Q: An isoleucine sits in a loop near the C-terminus of the target, a response regulatory domain-containing protein from unclassified Elusimicrobiota. How does the starting nanobody meet it?

The target sequence: MPAPVYILIVDDDPMILDLMTATLESAGYRVTTATDAWQEVVQAQGLKIGLVISDIQMPGVGTGVDAVKHLRSLPTISPLLPVIFMTGLSLERAREMIPKDPKIRLIGKPLNFEELRVAIRELTGIDRPL

The starting nanobody: QVQLQESGGGLVQPGGSLRLSCAASGDNFSSYSVGWYRQAPGHQRELVAVKFSGGSTYYTESVKGRFTISRDNARKMVYLQMNSLKPEDTAVYYCNAENLAARLLEGEEGLYWGQGTQVTVSS

The two are predicted to dock like this:
């Protein structure tokens, strides 16, 4: 029997975690949360993660290639684990921090759920109203 | 369910070529994104190339211009043509197939790996 696959949301702001969890669960996704990069790794080891939505401020974001590469090497994780980064920085500056990768997208804060919907559709093929 | 079986690995000289094949079984092959990854001893598995179900194709920088991924949906095959091989291309190469929507919405496996095939580039 296949185990559930989760969206992992990573942000140190509990209000963002609560809002995004409620929104995504309402749309039929299964959601789990973490507050930093180390908790993200621990959560990924315990669950099947199919999509990460993360604040760009995680420790080691300047090495985002390595963080994504590490997660994608875990046995329960897709080697093409899609990632959506969220940022309060200007998008131009944030793009300089992120590797060019076919399964990475960037969205700004404050969150626009239509932008999130588009990013999810582009990465997964799923198009559900949020 | 999808099962994947790689072939075509071997020993080759620097500058040489190899063509890897991956035979898939199961339904709805065309709905899967397919790809090749590699893992050298002591290193993490890394992306080499992906051909998405929507038709787009991506290569990691170190193989652009040298490697070509292709697929044949009728025969359920995935290929990796590797030209101008270098010693740093030495690794076990894995074929992969994924349907992420099936995973996220339906809780289905939707993620499959082959057993791997060894490529060794050595003089």
């Amino acid at each position: 029997m296949p185990a559930p696959v989760y969206i992992l949301i990573v942000d140190d702001d509990p209000m963002i975690l609560d809002l995004m969890t409620a929104t995504l669960e309402s749309a039929g996704y299964r959601v789990t949360t973490a507050t930093d990069a180390w908790q993200e790794v621990v959560q990924a080891q315990g669950l099947k993660i199919g999509l990460v939505i993360s604040d760009i401020q995680m420790p080691g974001v300047g090495t985002g290639v390595d963080a994504v590469k590490h997660l994608r090497s875990l046995p329960t994780i897709s080697p093409l684990l899609p990632v959506i980064f969220m940022t309060g920085l200007s998008l131009e500056r944030a793009r300089e921090m992120i590797p060019k990768d076919p399964k990475i997208r960037l969205i700004g804060k404050p969150l626009n759920f239509e932008e999130l919907r588009v990013a999810i559709r582009e990465l997964t093929g799923i198009d559900r109203p949020l | 369910q999808v099962q994947l079986q790689e072939s075509g690995g071997g020993l080759v000289q620097p500058g040489g070529s190899l063509r890897l094949s991956c035979a898939a079984s199961g339904d709805n092959f065309s709905s899967y994104s397919v790809g090749w990854y590699r893992q050298a001893p002591g290193h993490q598995r890394e992306l080499v190339a992906v051909k998405f179900s929507g038709g787009s194709t991506y290569y990691t920088e170190s193989v652009k211009g040298r490697f070509t991924i292709s697929r044949d949906n009728a025969r359920k095959m995935v290929y990796l043509q590797m030209n101008s091989l270098k010693p740093e291309d030495t690794a076990v190469y894995y074929c992969n197939a994924e349907n992420l929507a099936a995973r996220l919405l339906e809780g289905e496996e939707g993620l499959y790996w082959g057993q791997g095939t060894q490529v060794t580039v050595s003089s």

A: That residue is the target's I126, and the binder's CDR3 gathers around it with A101, L104 and L105. CDR2 meets target P102 and K103, while the framework covers target P79 and L80. Numbering is sequential along each chain, rather than following an antibody scheme. All structures here are predicted, and effects on binding are judged from those models, not measured.

Q: Each trial mutates the incumbent, the best design so far. What comes of Y58L in CDR2?

A: It underperforms the starting design in silico. Binder Y58 rests against target P102, and with leucine the complex cannot be modelled reliably. Aromatic rings stack well on proline, so the loss of that flat face is a plausible cause.

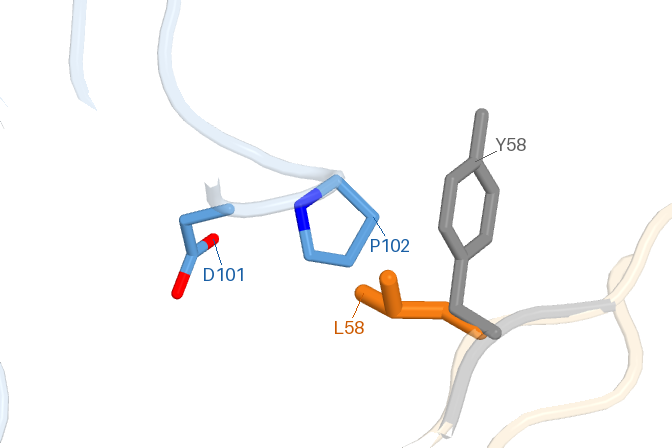
Y58L overlaid on the earlier pose near target D101 and P102, with the old side chain gray, the new one orange and target residues blue. Throughout, dashed lines are the polar contacts of just the one model drawn; some don't hold up in repeat predictions, and the text doesn't count them.

Q: And F52V, also in CDR2?

A: The predicted effect is negative. Binder F52 lies against target P102 and K103, whereas the valine variant has no dependable placement. A short, branched side chain may not reach far enough to cover this patch.

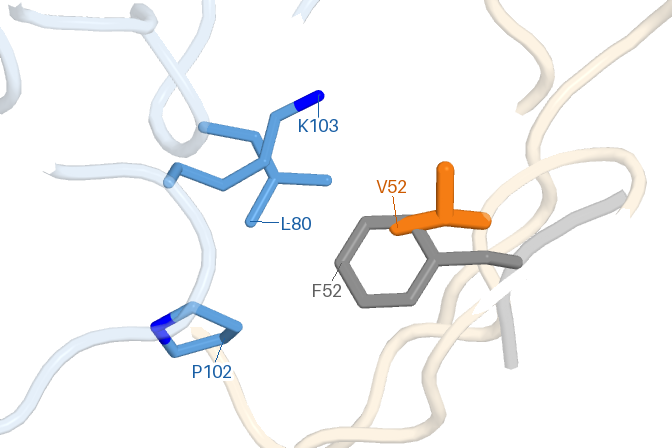
F52V with target L80, P102 and K103.

Q: What about E98W, E109W and L111M together in CDR3?

A: The combination is predicted to be severely damaging. In the incumbent, E98 grazes target S78 and L80, E109 forms a salt bridge with target K48, and L111 leans on target S78. Tryptophan adds bulk and cannot keep that charge pair, but the variant's pose is uncertain and no one mutation can be blamed.

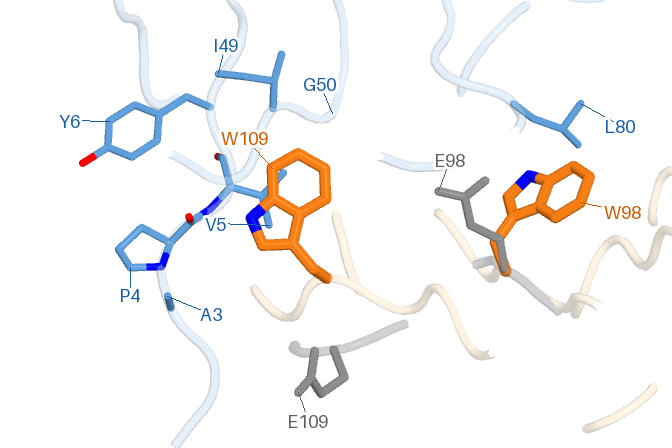
E109W and E98W overlaid on the earlier pose, with target residues including V5, I49 and L80.

Q: How does E98S do alone?

A: It underperforms by a wide margin in silico, and no trustworthy complex emerges. The glutamate's light touch on target S78 and L80 does not explain so large an effect. Its charge or its influence on the shape of CDR3 might matter.

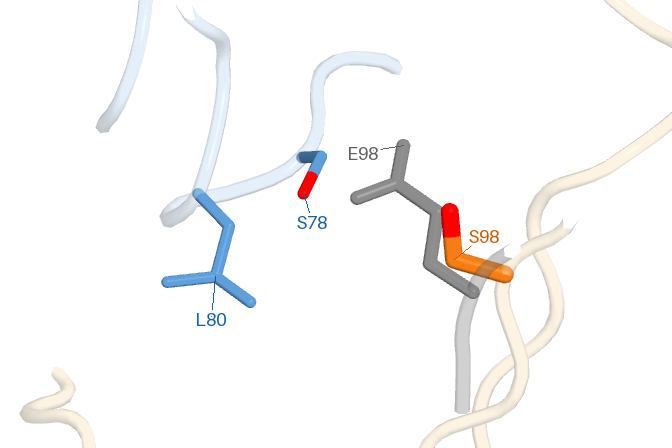
E98S with target S78 and L80.

Q: Suppose F52Y is combined with N96D and L111S.

A: The predicted effect is strongly negative. The mutations add a hydroxyl to the ring facing target P102 and K103, put a charge at a position with no lasting target contact, and shrink the side chain against target S78. The binder's position becomes uncertain, and their separate effects are unknown.

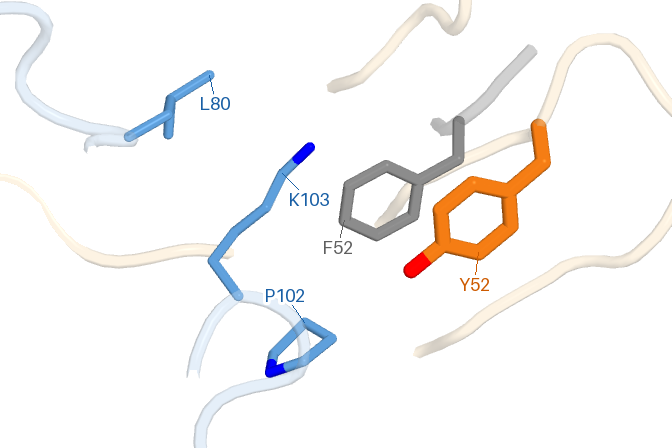
F52Y beside target L80, P102 and K103.

Q: What does L105F do in CDR3?

A: It is predicted to be very damaging. Binder L105 nestles among target Y29, I126 and R128, and phenylalanine leaves the docking unresolved. Both side chains are hydrophobic, so shape is the likelier issue: a broad, rigid ring may not fit where leucine does.

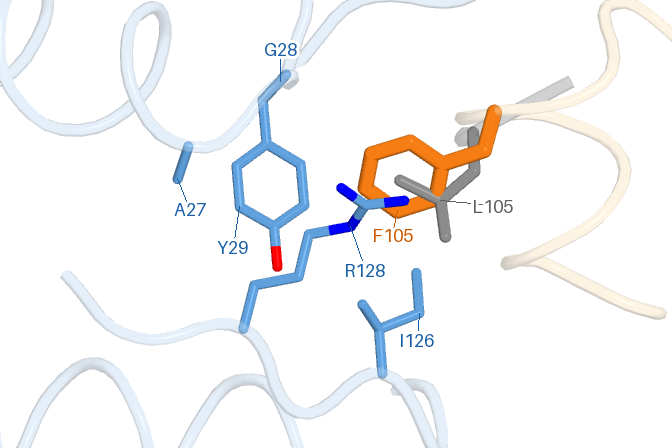
L105F with target residues including Y29, I126 and R128.

Q: And F52Y with R103L and L105H?

A: This variant greatly underperforms the incumbent in silico. It alters the binder's contacts with target P102 and K103, with V5, and with the group around I126, and gives no credible arrangement in return. Histidine is a polar ring in a largely greasy spot, though any of the mutations could be responsible.

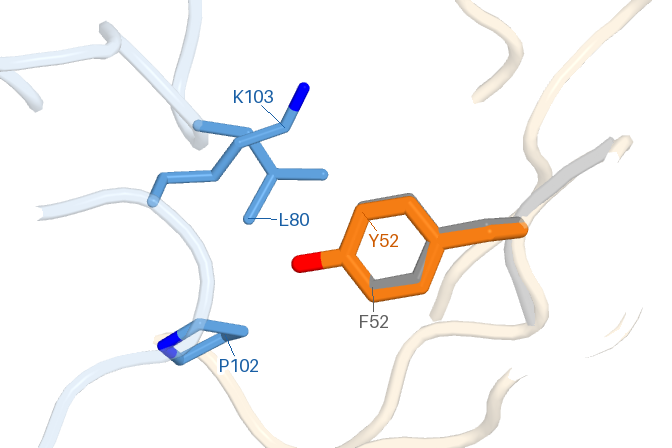
F52Y overlaid on the earlier pose near target L80, P102 and K103.

Q: What happens with L104D in CDR3?

A: The predicted effect is heavily negative. Binder L104 tucks against target G50, T124 and I126, while the aspartate variant cannot be placed with confidence. Burying a carboxylate there would probably cost it its water without supplying a compensating charge.

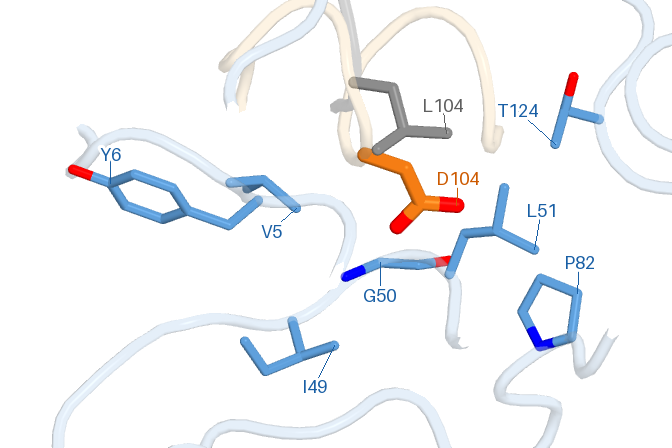
L104D overlaid on the earlier pose, with target residues including V5, G50 and T124.

Q: How about A101L in the same loop?

A: It is predicted to be highly damaging. Binder A101 sits against target I126, and with leucine the modelled complex is no longer dependable. Leucine's forked end may be awkward here, and a hydrophobic neighbour evidently does not guarantee a gain from more hydrophobic surface.

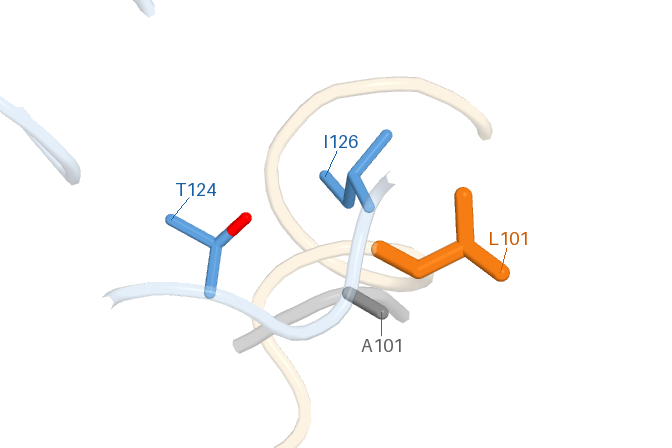
A101L with target T124 and I126.

Q: What is the outcome of G107W, further along CDR3?

A: It outperforms the starting design in silico and becomes the incumbent. Glycine only brushes target P2 and A3, whereas tryptophan lies against M1 and P4. The backbones of binder R103 and L104 also gain hydrogen bonds to target R30. The added surface and those bonds may both contribute.

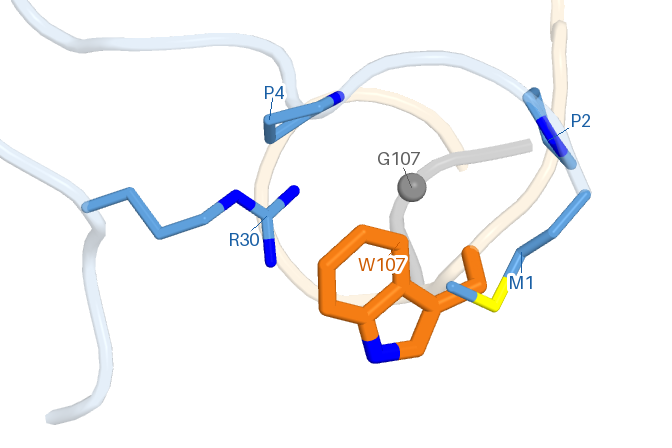
G107W with target M1, P2, P4 and R30.

Q: With W107 in place, what does S53Q in CDR2 do?

A: It is predicted to be tolerated, with essentially no change, so the incumbent stays. Neither serine nor glutamine keeps a consistent contact with the target, which fits the neutral result.

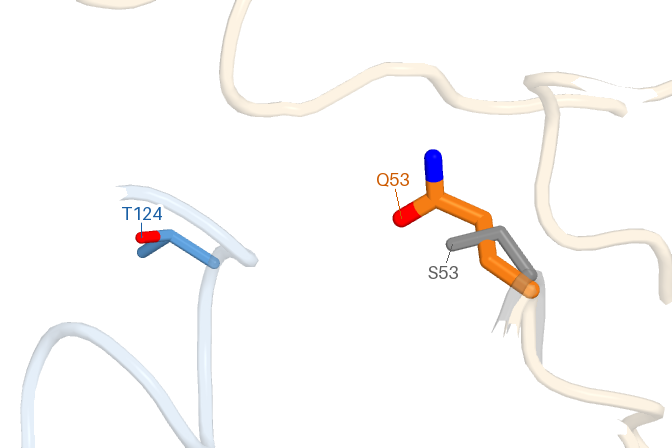
S53Q with target T124.

Q: And A101Q?

A: This is predicted to be advantageous, and the design with Q101 and W107 takes over as incumbent. Glutamine keeps the contact with target I126, while binder L104 loses its contact with target T124, so the contacts do not explain the gain. Glutamine's slender stem and polar tip might suit the spot better than leucine, although leucine was tried before W107 was present.

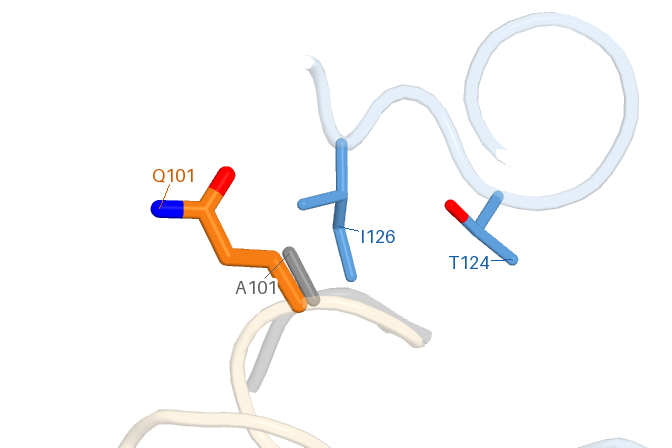
A101Q with target T124 and I126.

Q: What follows from S33E in CDR1, together with R103Q and E108L in CDR3?

A: The predicted effect is sharply negative. Binder S33 has no stable partner, and E33 gains a salt bridge to target K103. Q103 still meets target V5, and L108, like the glutamate before it, only skims target P2. However, the backbone hydrogen bonds from binder positions 103 and 104 to target R30 disappear. A new salt bridge is not enough to carry this combination.

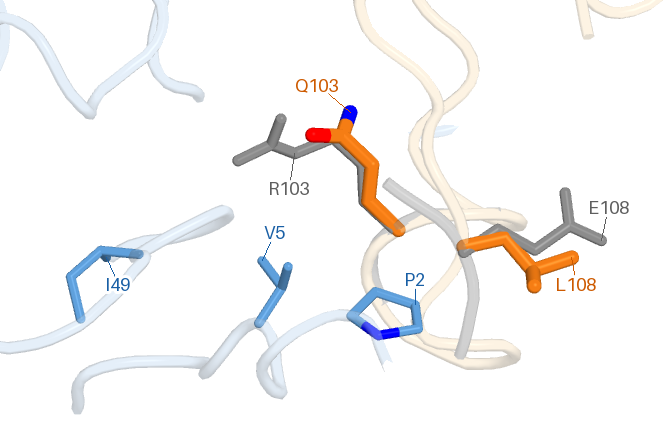
R103Q and E108L with target P2, V5 and I49.

Q: What does R103Q do by itself?

A: It underperforms the incumbent in silico, though less severely than the combination. The contact with target V5 survives, but the backbone bonds to R30 go again, and binder L47 comes away from target L80. Binder E98 picks up a salt bridge to target K103. Such scattered changes suggest that arginine helps set how the binder sits.

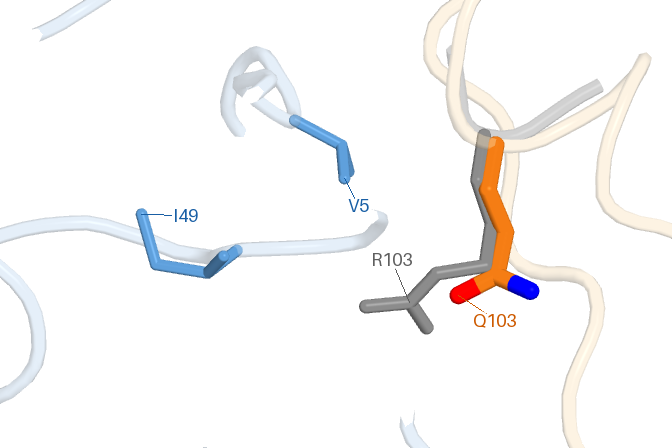
R103Q with target V5 and I49.

Q: How do S33E, F52L and W107G fare together?

A: They outperform the incumbent by a large margin in silico, and all are carried forward. E33 forms the salt bridge with target K103, and L52 stays against that lysine while giving up phenylalanine's contact with P102. Restoring glycine at 107 trades contacts with target P4 and R30 for a faint touch on P2, and the backbone bonds to R30 are lost. Meanwhile binder E98 gains a hydrogen bond to target S78, and binder L104 reaches target V5.

Glutamate at the lysine's charged tip and leucine along its hydrocarbon stem make chemical sense, but no mutation is isolated here. The result does suggest that the R30 bonds are dispensable.

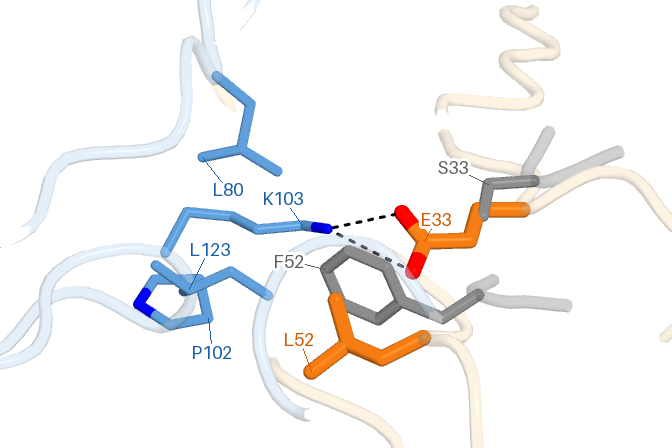
F52L and S33E with target L80, P102, K103 and L123.

Q: From there, what about L52F, L104F and L105I?

A: They are predicted to be deeply damaging, and the incumbent stands. Binder L52 meets target K103, L104 meets target V5, G50 and I126, and L105 meets target G28, Y29, I126 and R128. The variant has no reliable binding geometry. Phenylalanine at 52 was compatible with earlier poses, which casts suspicion on the reshaped CDR3 leucines without proving it.

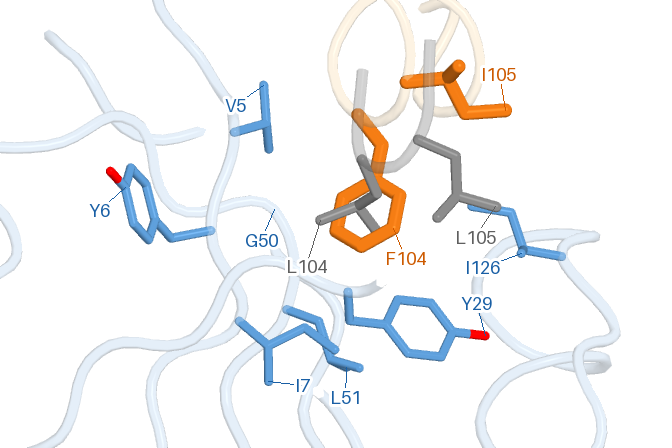
L104F and L105I with target residues including V5, Y29, G50 and I126.

Q: Which design is best overall?

A: The one that differs from the start by S33E, F52L and A101Q. It far outperforms the starting design in silico, and its interface is predicted with confidence.

Its sequence: QVQLQESGGGLVQPGGSLRLSCAASGDNFSSYEVGWYRQAPGHQRELVAVKLSGGSTYYTESVKGRFTISRDNARKMVYLQMNSLKPEDTAVYYCNAENLQARLLEGEEGLYWGQGTQVTVSS

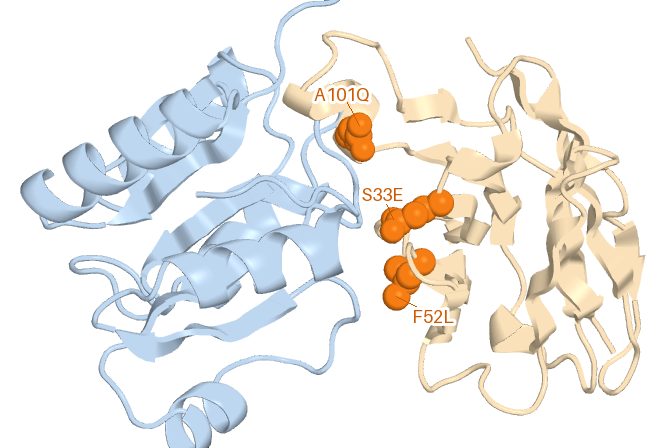
The whole final complex, with the target pale blue, the binder pale orange and side chains that differ from the start as orange spheres.

Q: So what does this target want from a binder?

A: The predictions favor leucines at binder 104 and 105 around target I126, with glutamine at 101 beside them and arginine at 103 against target V5. Around target K103 and P102, they favor glutamate at 33 and leucine at 52, supported only as part of a combination, and tyrosine at 58. Binder E98 is worth keeping, and in the best design it hydrogen bonds to target S78.

That design also retains binder E109 paired with target K48, L111 against target S78, and L100 against target P82 and T124. Binder Y37 and W113 cover target P79, while L47 and V50 cover target L80. None of these is tested alone. Position 53 accepts serine or glutamine, and tryptophan at 107 helps in one setting but is absent from the best design.

The predictions disfavor aspartate at 104, phenylalanine at 105, leucine at 101 or 58, valine at 52, serine at 98 and glutamine at 103. Overall they favor hydrophobic side chains that match the local shape, flanked by acidic residues facing the target's lysines.